The starting design is an antibody Fv that sits against a mostly helical patch of its target, an SCP2 domain-containing protein. Every structure here is a prediction, and every statement about binding is inferred from those structures without any measurement.

Target sequence: MGSSSFRSPQEFREVIDQIFGLMDGDEMGPQLRDADVPQRFEFEDLDLVVNVRAARPDEDGRYIVWEWTDDVDWEPKVRMEMSSETANKYFQGKENIAMAIARRRIKTGGDIKAALALIPVVKPVYARYVDLVEREYPHLKV

Starting design: VH: QVQLVQSGAEVKKPGASVKVSCKASGYTKTNHEIHWVRQAPGQGLEWMGYIDPDDGETKYNEKFRGKATMTSDTSASTAYMELSSLRSDDTAVYYCARPDMHDVNFHYWGQGTTVTVSS VL: DIVMTQSPSTLSASVGDRVTITCKASQDVGALYAWYQQKPGKAPKLLISDLVGRASGVPSRFSGSGSGTEFTLTISSLQPDDFATYFCQQSGGGRLTFGQGTKLEIK

Predicted starting complex, target first:
Amino acid sequence: MGSSSFRSPQEFREVIDQIFGLMDGDEMGPQLRDADVPQRFEFEDLDLVVNVRAARPDEDGRYIVWEWTDDVDWEPKVRMEMSSETANKYFQGKENIAMAIARRRIKTGGDIKAALALIPVVKPVYARYVDLVEREYPHLKV
Amino acid sequence: QVQLVQSGAEVKKPGASVKVSCKASGYTKTNHEIHWVRQAPGQGLEWMGYIDPDDGETKYNEKFRGKATMTSDTSASTAYMELSSLRSDDTAVYYCARPDMHDVNFHYWGQGTTVTVSS
Amino acid sequence: DIVMTQSPSTLSASVGDRVTITCKASQDVGALYAWYQQKPGKAPKLLISDLVGRASGVPSRFSGSGSGTEFTLTISSLQPDDFATYFCQQSGGGRLTFGQGTKLEIK
Repeated sequence: MGSSSFRSPQEFREVIDQIFGLMDGDEMGPQLRDADVPQRFEFEDLDLVVNVRAARPDEDGRYIVWEWTDDVDWEPKVRMEMSSETANKYFQGKENIAMAIARRRIKTGGDIKAALALIPVVKPVYARYVDLVEREYPHLKV
Repeated sequence: QVQLVQSGAEVKKPGASVKVSCKASGYTKTNHEIHWVRQAPGQGLEWMGYIDPDDGETKYNEKFRGKATMTSDTSASTAYMELSSLRSDDTAVYYCARPDMHDVNFHYWGQGTTVTVSS
Repeated sequence: DIVMTQSPSTLSASVGDRVTITCKASQDVGALYAWYQQKPGKAPKLLISDLVGRASGVPSRFSGSGSGTEFTLTISSLQPDDFATYFCQQSGGGRLTFGQGTKLEIK
């Protein structure tokens, strides 16, 4: 049980669901769907796993889909393992992801370059994350 | 628009010490590692270590442990490297270098500081 | 320590030639490697970061390829400005190491 600024794993899911919800919008979603880079994130300090993929043609109104499970029937192209603290710092501009990988704060597998190529697409998320933290989760501010 | 500007060339005698500075401009945040790279005359590049100005954490190439001391002054946006007990084989150009936000590789380099150690 | 071995050490070529420089790492470095160009009296300049691609302002004739332990830098059509020394570098082992350099000379 590591130290975390999040009050519970449920709070972490609540915050991350809002971030994925923003990505699943008309601004960012089409490019994320077209890129089709299925990813698996593991948050070792909270014992949480989320898997995200492009929406299928029969998933109307969606661009991406995410599931909080360690059991999916498909293979992610990219796997990342990090603490909730690393994730929180990253979304607030306090973490260099390449340096985090080099220093093993983020453990990776698969096609990490494909995932990193999506960072410009999701750029609007960073300001919205900081806004969310300031308004509703001030205890997460770094 | 980030620039790294290093202090000027130094001529020293064996046994002296030297402190090289590296001032960042065009970017005032201090949460990026500053690395130091040595190039002896006619030789290749040799990584010496880094300092993280945010918390003062350092990591040294073992070859330079005890020879080099890396410090920073966050309020001045400046990193320092001090070389002690200088010998003639410490003669080299010393560069500071820094990665970009999403990379570990050195997007920004200082102009280099030539340190010459001669009797 | 991860050893980076470049080949060749010296390469003679003419303007317009296609050249390839190879770097081998003693261990898998993933995408954490780079290529630098250095001209006499100047600081090195980043050309290629495998993680993020070609650096800003670097001409498209420079490209990198390879993965894990073997990487190449290719210059598709040499220009007069390209005669320089080239270094590979890795950051994947927690300690950074450079290759010994490849001097590209006019034939």

Binder residues carry H: for the heavy chain or L: for the light chain, while target residues have no prefix. Numbering is sequential along each chain.

CDR-H3 lies against a target loop, where H:D100, H:M101 and H:D103 make backbone hydrogen bonds with N96. On the adjoining helix, H:P99 rests against M99, and H:V104 against A98, M99 and A102. H:E33 and H:Y50 both meet R103. In the light chain, L:L32 touches A102, L:L51 contacts A98 and L116, and L:A31 and L:D50 lie against K113, the latter forming a salt bridge.

Each step makes a mutation in the parent sequence, meaning the best design so far, and is compared with it.

## Step 1: L:A31F

What happens when a small CDR-L1 residue becomes aromatic?

With L:A31F, predicted binding is essentially unchanged. Alanine contacts K113, and phenylalanine keeps that contact while also reaching I112. The added hydrophobic contact brings no clear benefit in this setting, so the parent sequence stays.

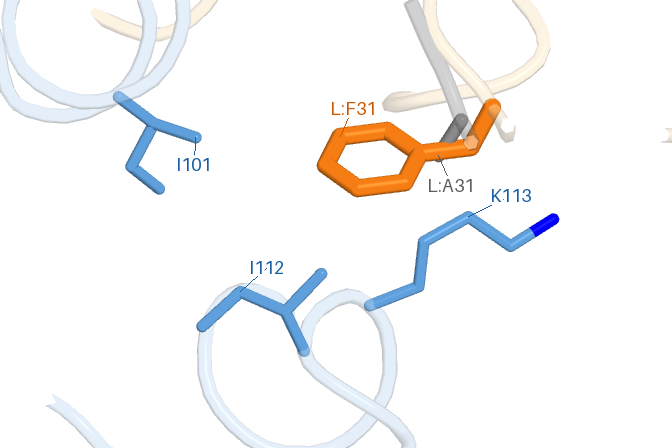
L:A31F is shown near I101, I112 and K113, with the old side chain in gray, the new one in orange and target residues in blue. Throughout, dashed lines are the polar contacts of just the one model drawn; the text follows the consensus of the predictions, so the two can differ.

## Step 2: H:V104K

How does a positive charge fare at this CDR-H3 position?

H:V104K is predicted to weaken binding. Valine sits against the nonpolar A98, M99 and A102, whereas the lysine variant cannot be placed reliably. A long, charged side chain probably suits this surface poorly, and valine is retained.

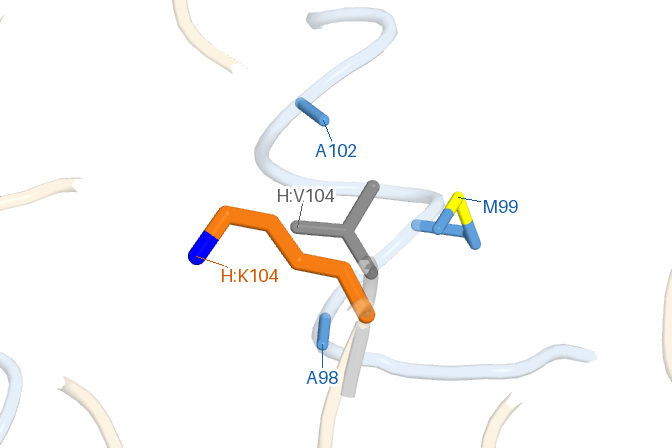
H:V104K is shown with target residues A98, M99 and A102.

## Step 3: L:L32W

What does a tryptophan in place of leucine do in CDR-L1?

L:L32W is predicted to strengthen binding. Leucine contacts only A102, while tryptophan spans I101, A102 and I112. Its broad ring plausibly covers hydrophobic surface that leucine cannot reach. The mutation enters the parent sequence.

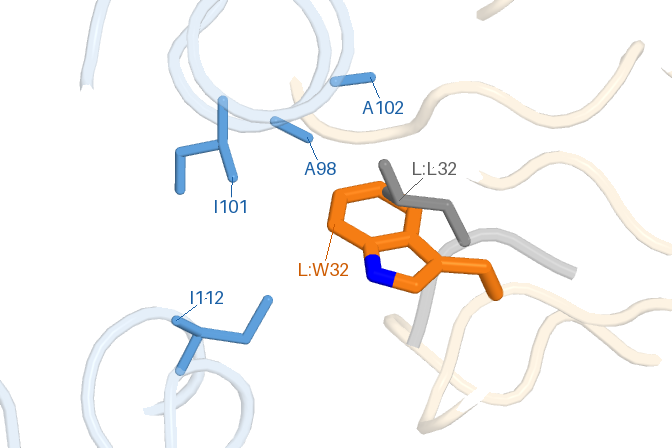
L:L32W appears beside target residues A98, I101, A102 and I112.

## Step 4: H:Y50D

Can an acid take the place of the CDR-H2 tyrosine facing R103?

H:Y50D is predicted to destabilize the complex severely. Tyrosine both hydrogen-bonds to R103 and lies against it, and with aspartate the model finds no dependable arrangement. Although its charge complements arginine, aspartate probably lacks the reach and flat surface that tyrosine supplies. Tyrosine stays.

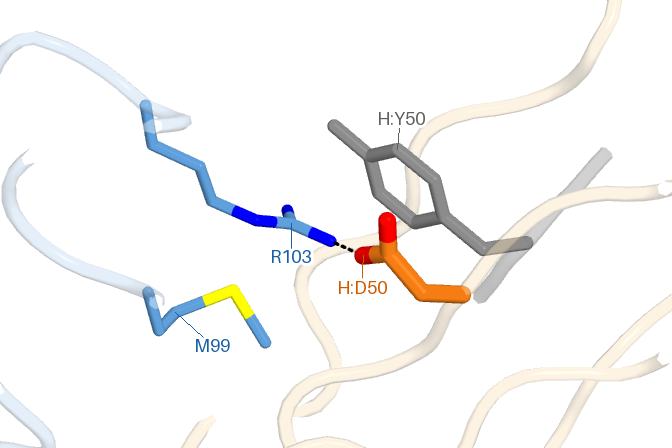
H:Y50D is drawn with target residues M99 and R103.

## Step 5: H:E33F

What follows from exchanging a CDR-H1 charge for a hydrophobic ring?

The H:E33F variant is far less likely to bind, by the model, and is set aside. Glutamate touches M99 and forms a salt bridge with R103. The variant's placement is uncertain, but phenylalanine cannot make a salt bridge, which may account for part of the loss.

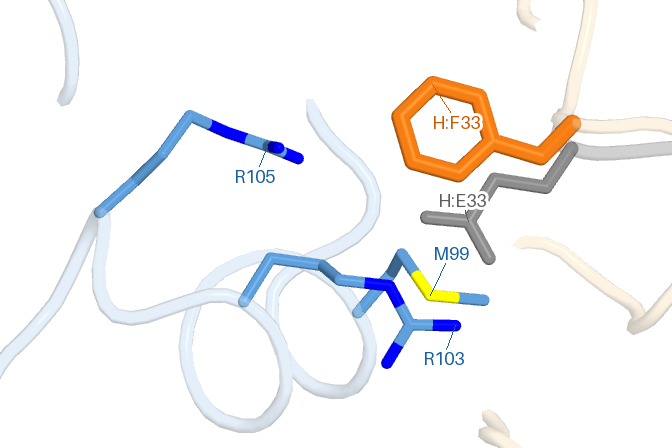
H:E33F is laid onto the parent's pose, near target residues M99, R103 and R105.

## Step 6: H:E33D

What if the same position keeps its charge on a shorter side chain?

Predicted binding is greatly reduced by H:E33D. The parent's contacts with M99 and R103 give way to a pose too uncertain to interpret. Taken with step 5, this suggests that the position needs both a negative charge and enough length to bring it to R103. Glutamate remains.

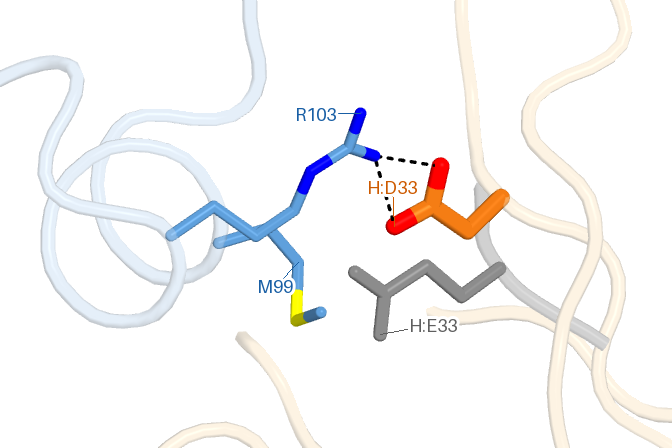
H:E33D is shown beside target residues M99 and R103.

## Step 7: H:D103M

Does side-chain identity matter where CDR-H3 makes a backbone contact?

H:D103M is predicted to impair binding sharply, so aspartate is kept. H:D103 has a backbone hydrogen bond with N96, and the methionine variant yields no trustworthy pose. That bond alone does not explain the sensitivity; perhaps the aspartate side chain helps hold the loop in shape.

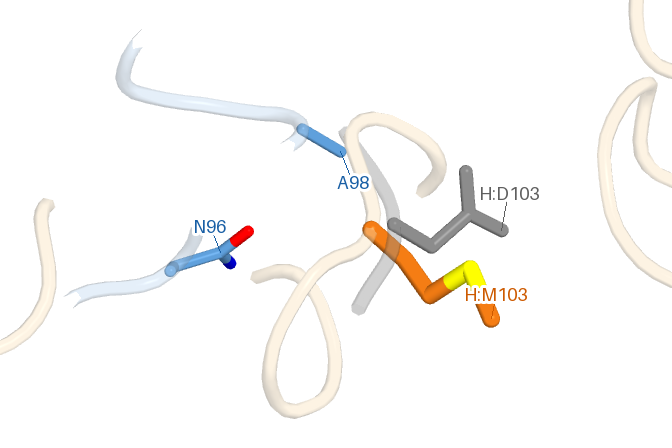
H:D103M is superimposed on the parent's pose, with target residues N96 and A98.

## Step 8: H:V104Y

How does an aromatic residue compare with valine against the target helix?

H:V104Y is predicted to weaken binding greatly. In the current parent, valine nestles against A98 and M99, but the model cannot settle the tyrosine variant with confidence. The site may be too tight for a large ring, and the mutation is dropped.

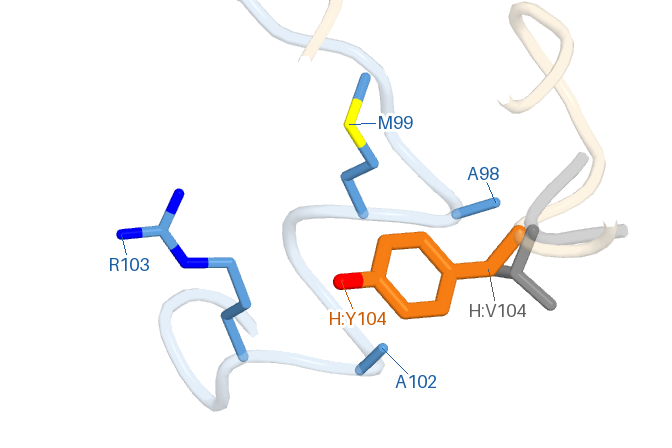
H:V104Y appears with target residues A98, M99, A102 and R103.

## Step 9: L:A31F

What does the mutation from step 1 do with L:W32 beside it?

This time L:A31F is predicted to improve binding, and it joins the parent sequence. As before, phenylalanine adds I112 to alanine's contact with K113, so these contacts do not explain the different outcome. The two parents differ only by L:L32W, which suggests that the neighboring tryptophan helps seat the new ring.

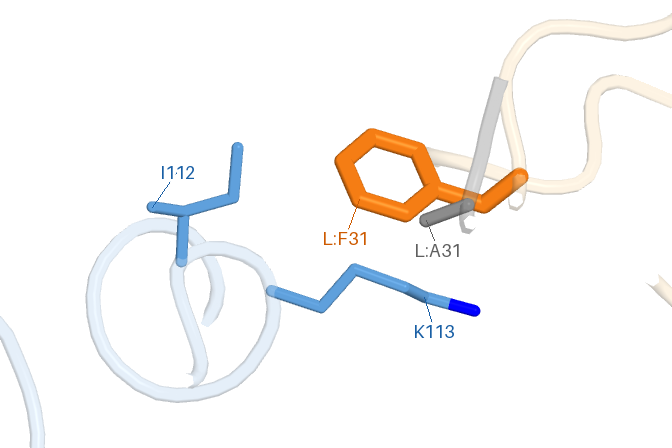
L:A31F is drawn next to target residues I112 and K113.

## Step 10: H:H32L

What is the effect of a leucine in CDR-H1 near N96?

H:H32L leaves predicted binding about the same. Histidine only grazes N96, and leucine rests more fully against it, but H:M101 loses a contact with the target's G93. The gain and loss may cancel. Histidine is retained.

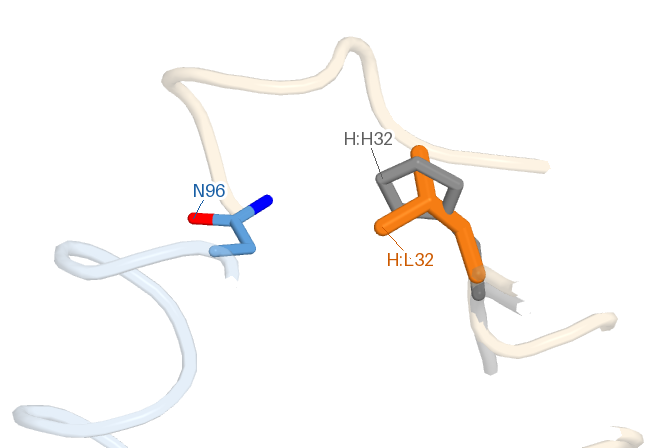
H:H32L is shown with target residue N96.

## Step 11: L:L96Y

What happens when a CDR-L3 leucine becomes tyrosine?

L:L96Y is predicted to stabilize the complex and is carried forward. Leucine has no consistent contact with the target, and tyrosine just brushes M99. Elsewhere, L:G93 gains a hydrogen bond between its backbone and that of A102, while H:E33 loses its contact with M99. The benefit may therefore be indirect, arising from a shift in how CDR-L3 meets the helix.

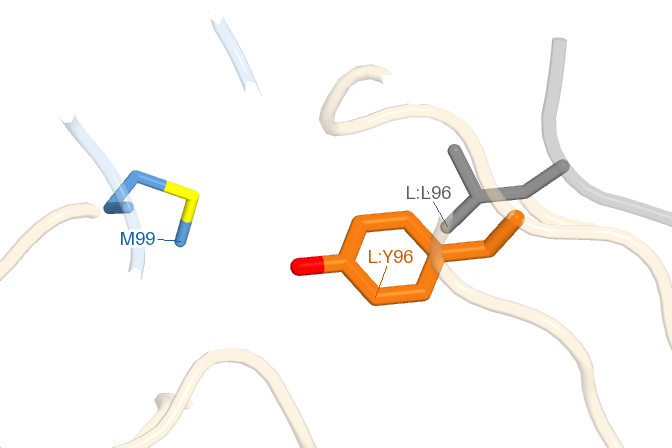
L:L96Y appears near target residue M99.

## Step 12: L:S91G

Does removing a small CDR-L3 side chain make a difference?

Predicted binding holds roughly steady with L:S91G. Serine makes only glancing contact with A102, and glycine has no lasting contact at all. The serine side chain seems to contribute little, and the parent sequence stands.

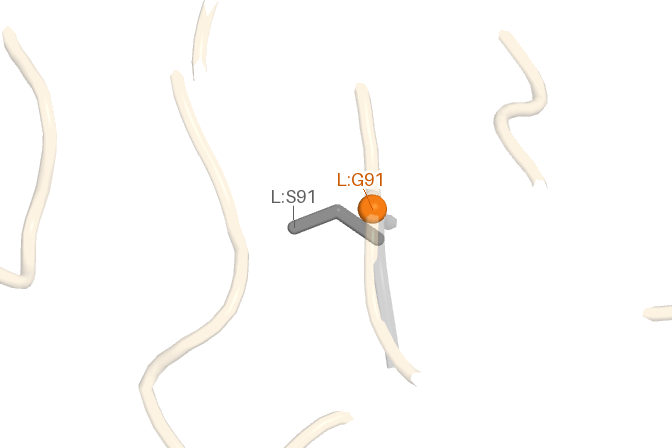
L:S91G is shown with no target residue close enough to be drawn.

## Step 13: H:D103N

Can a neutral amide stand in for this CDR-H3 aspartate?

H:D103N is predicted to destabilize the complex strongly. The backbone hydrogen bond with N96 is present before and after, so the contacts leave the result unexplained. Since both methionine and the similarly shaped asparagine fare badly, the negative charge itself may matter. Aspartate stays.

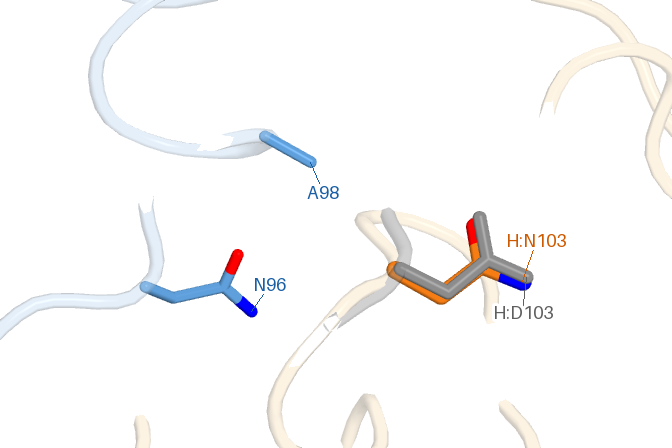
H:D103N is drawn with target residues N96 and A98.

## Step 14: H:V104Y

How does the tyrosine from step 8 fare now that the parent includes L:A31F/L:L96Y?

H:V104Y again makes the design much less likely to bind, by the model. Valine still contacts A98 and M99, and the variant again has no reliable placement. Together with the lysine result, this points to a preference for a compact, nonpolar residue. Valine is kept.

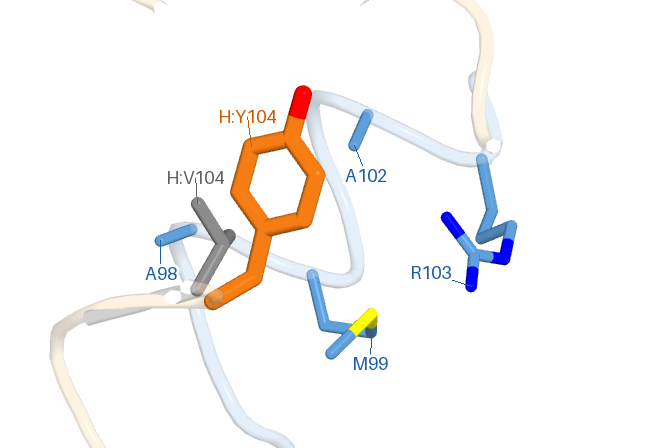
H:V104Y is shown among target residues A98, M99, A102 and R103.

## Step 15: L:W32F

What does a smaller aromatic ring do in place of the CDR-L1 tryptophan?

L:W32F is predicted to impair binding, so tryptophan remains. Both rings contact I101 and A102, but with phenylalanine L:L51 no longer rests against L116. As tryptophan also outranks leucine here, its greater size may help position the surrounding light-chain loops.

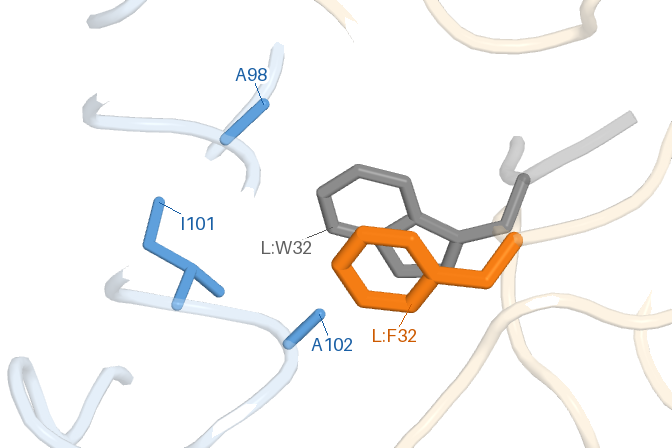
L:W32F appears beside target residues A98, I101 and A102.

## The resulting design

The best design in the series carries L:A31F/L:L32W/L:L96Y, and its predicted binding is greatly improved over the start. The model has moderate confidence in its interface.

Final design: VH: QVQLVQSGAEVKKPGASVKVSCKASGYTKTNHEIHWVRQAPGQGLEWMGYIDPDDGETKYNEKFRGKATMTSDTSASTAYMELSSLRSDDTAVYYCARPDMHDVNFHYWGQGTTVTVSS VL: DIVMTQSPSTLSASVGDRVTITCKASQDVGFWYAWYQQKPGKAPKLLISDLVGRASGVPSRFSGSGSGTEFTLTISSLQPDDFATYFCQQSGGGRYTFGQGTKLEIK

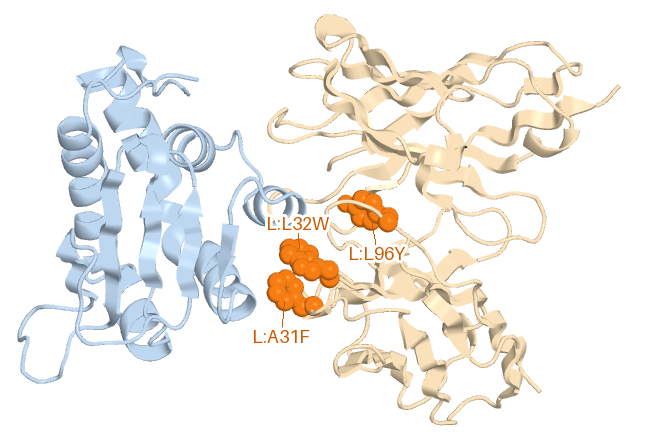
The whole final complex is shown with the target in pale blue, the binder in pale orange and the side chains of L:A31F/L:L32W/L:L96Y as orange spheres.

## What this target wants

The predictions favor large aromatic residues in CDR-L1, with L:W32 against I101 and A102, and L:F31 against I112 and K113. The phenylalanine helps with tryptophan beside it, but not with the original leucine. Tyrosine is also favored at L:96, possibly because it helps L:G93 bond to the target backbone. Nearby, L:D50 pairs with K113 and L:L51 contacts L116, though neither position is varied here.

In the heavy chain, the model prefers H:E33 and H:Y50 around R103, supplying a long acidic side chain and a ring that can hydrogen-bond. CDR-H3 holds N96 through backbone hydrogen bonds and does best with a negatively charged H:D103 and a compact, hydrophobic H:V104 against A98 and M99. The mutations tried at H:32 and L:91 make little difference.

The predictions argue against shortening H:E33, removing the charge from H:E33 or H:D103, trading H:Y50 for a small acid, placing a charged or bulky residue at H:104, and shrinking L:W32.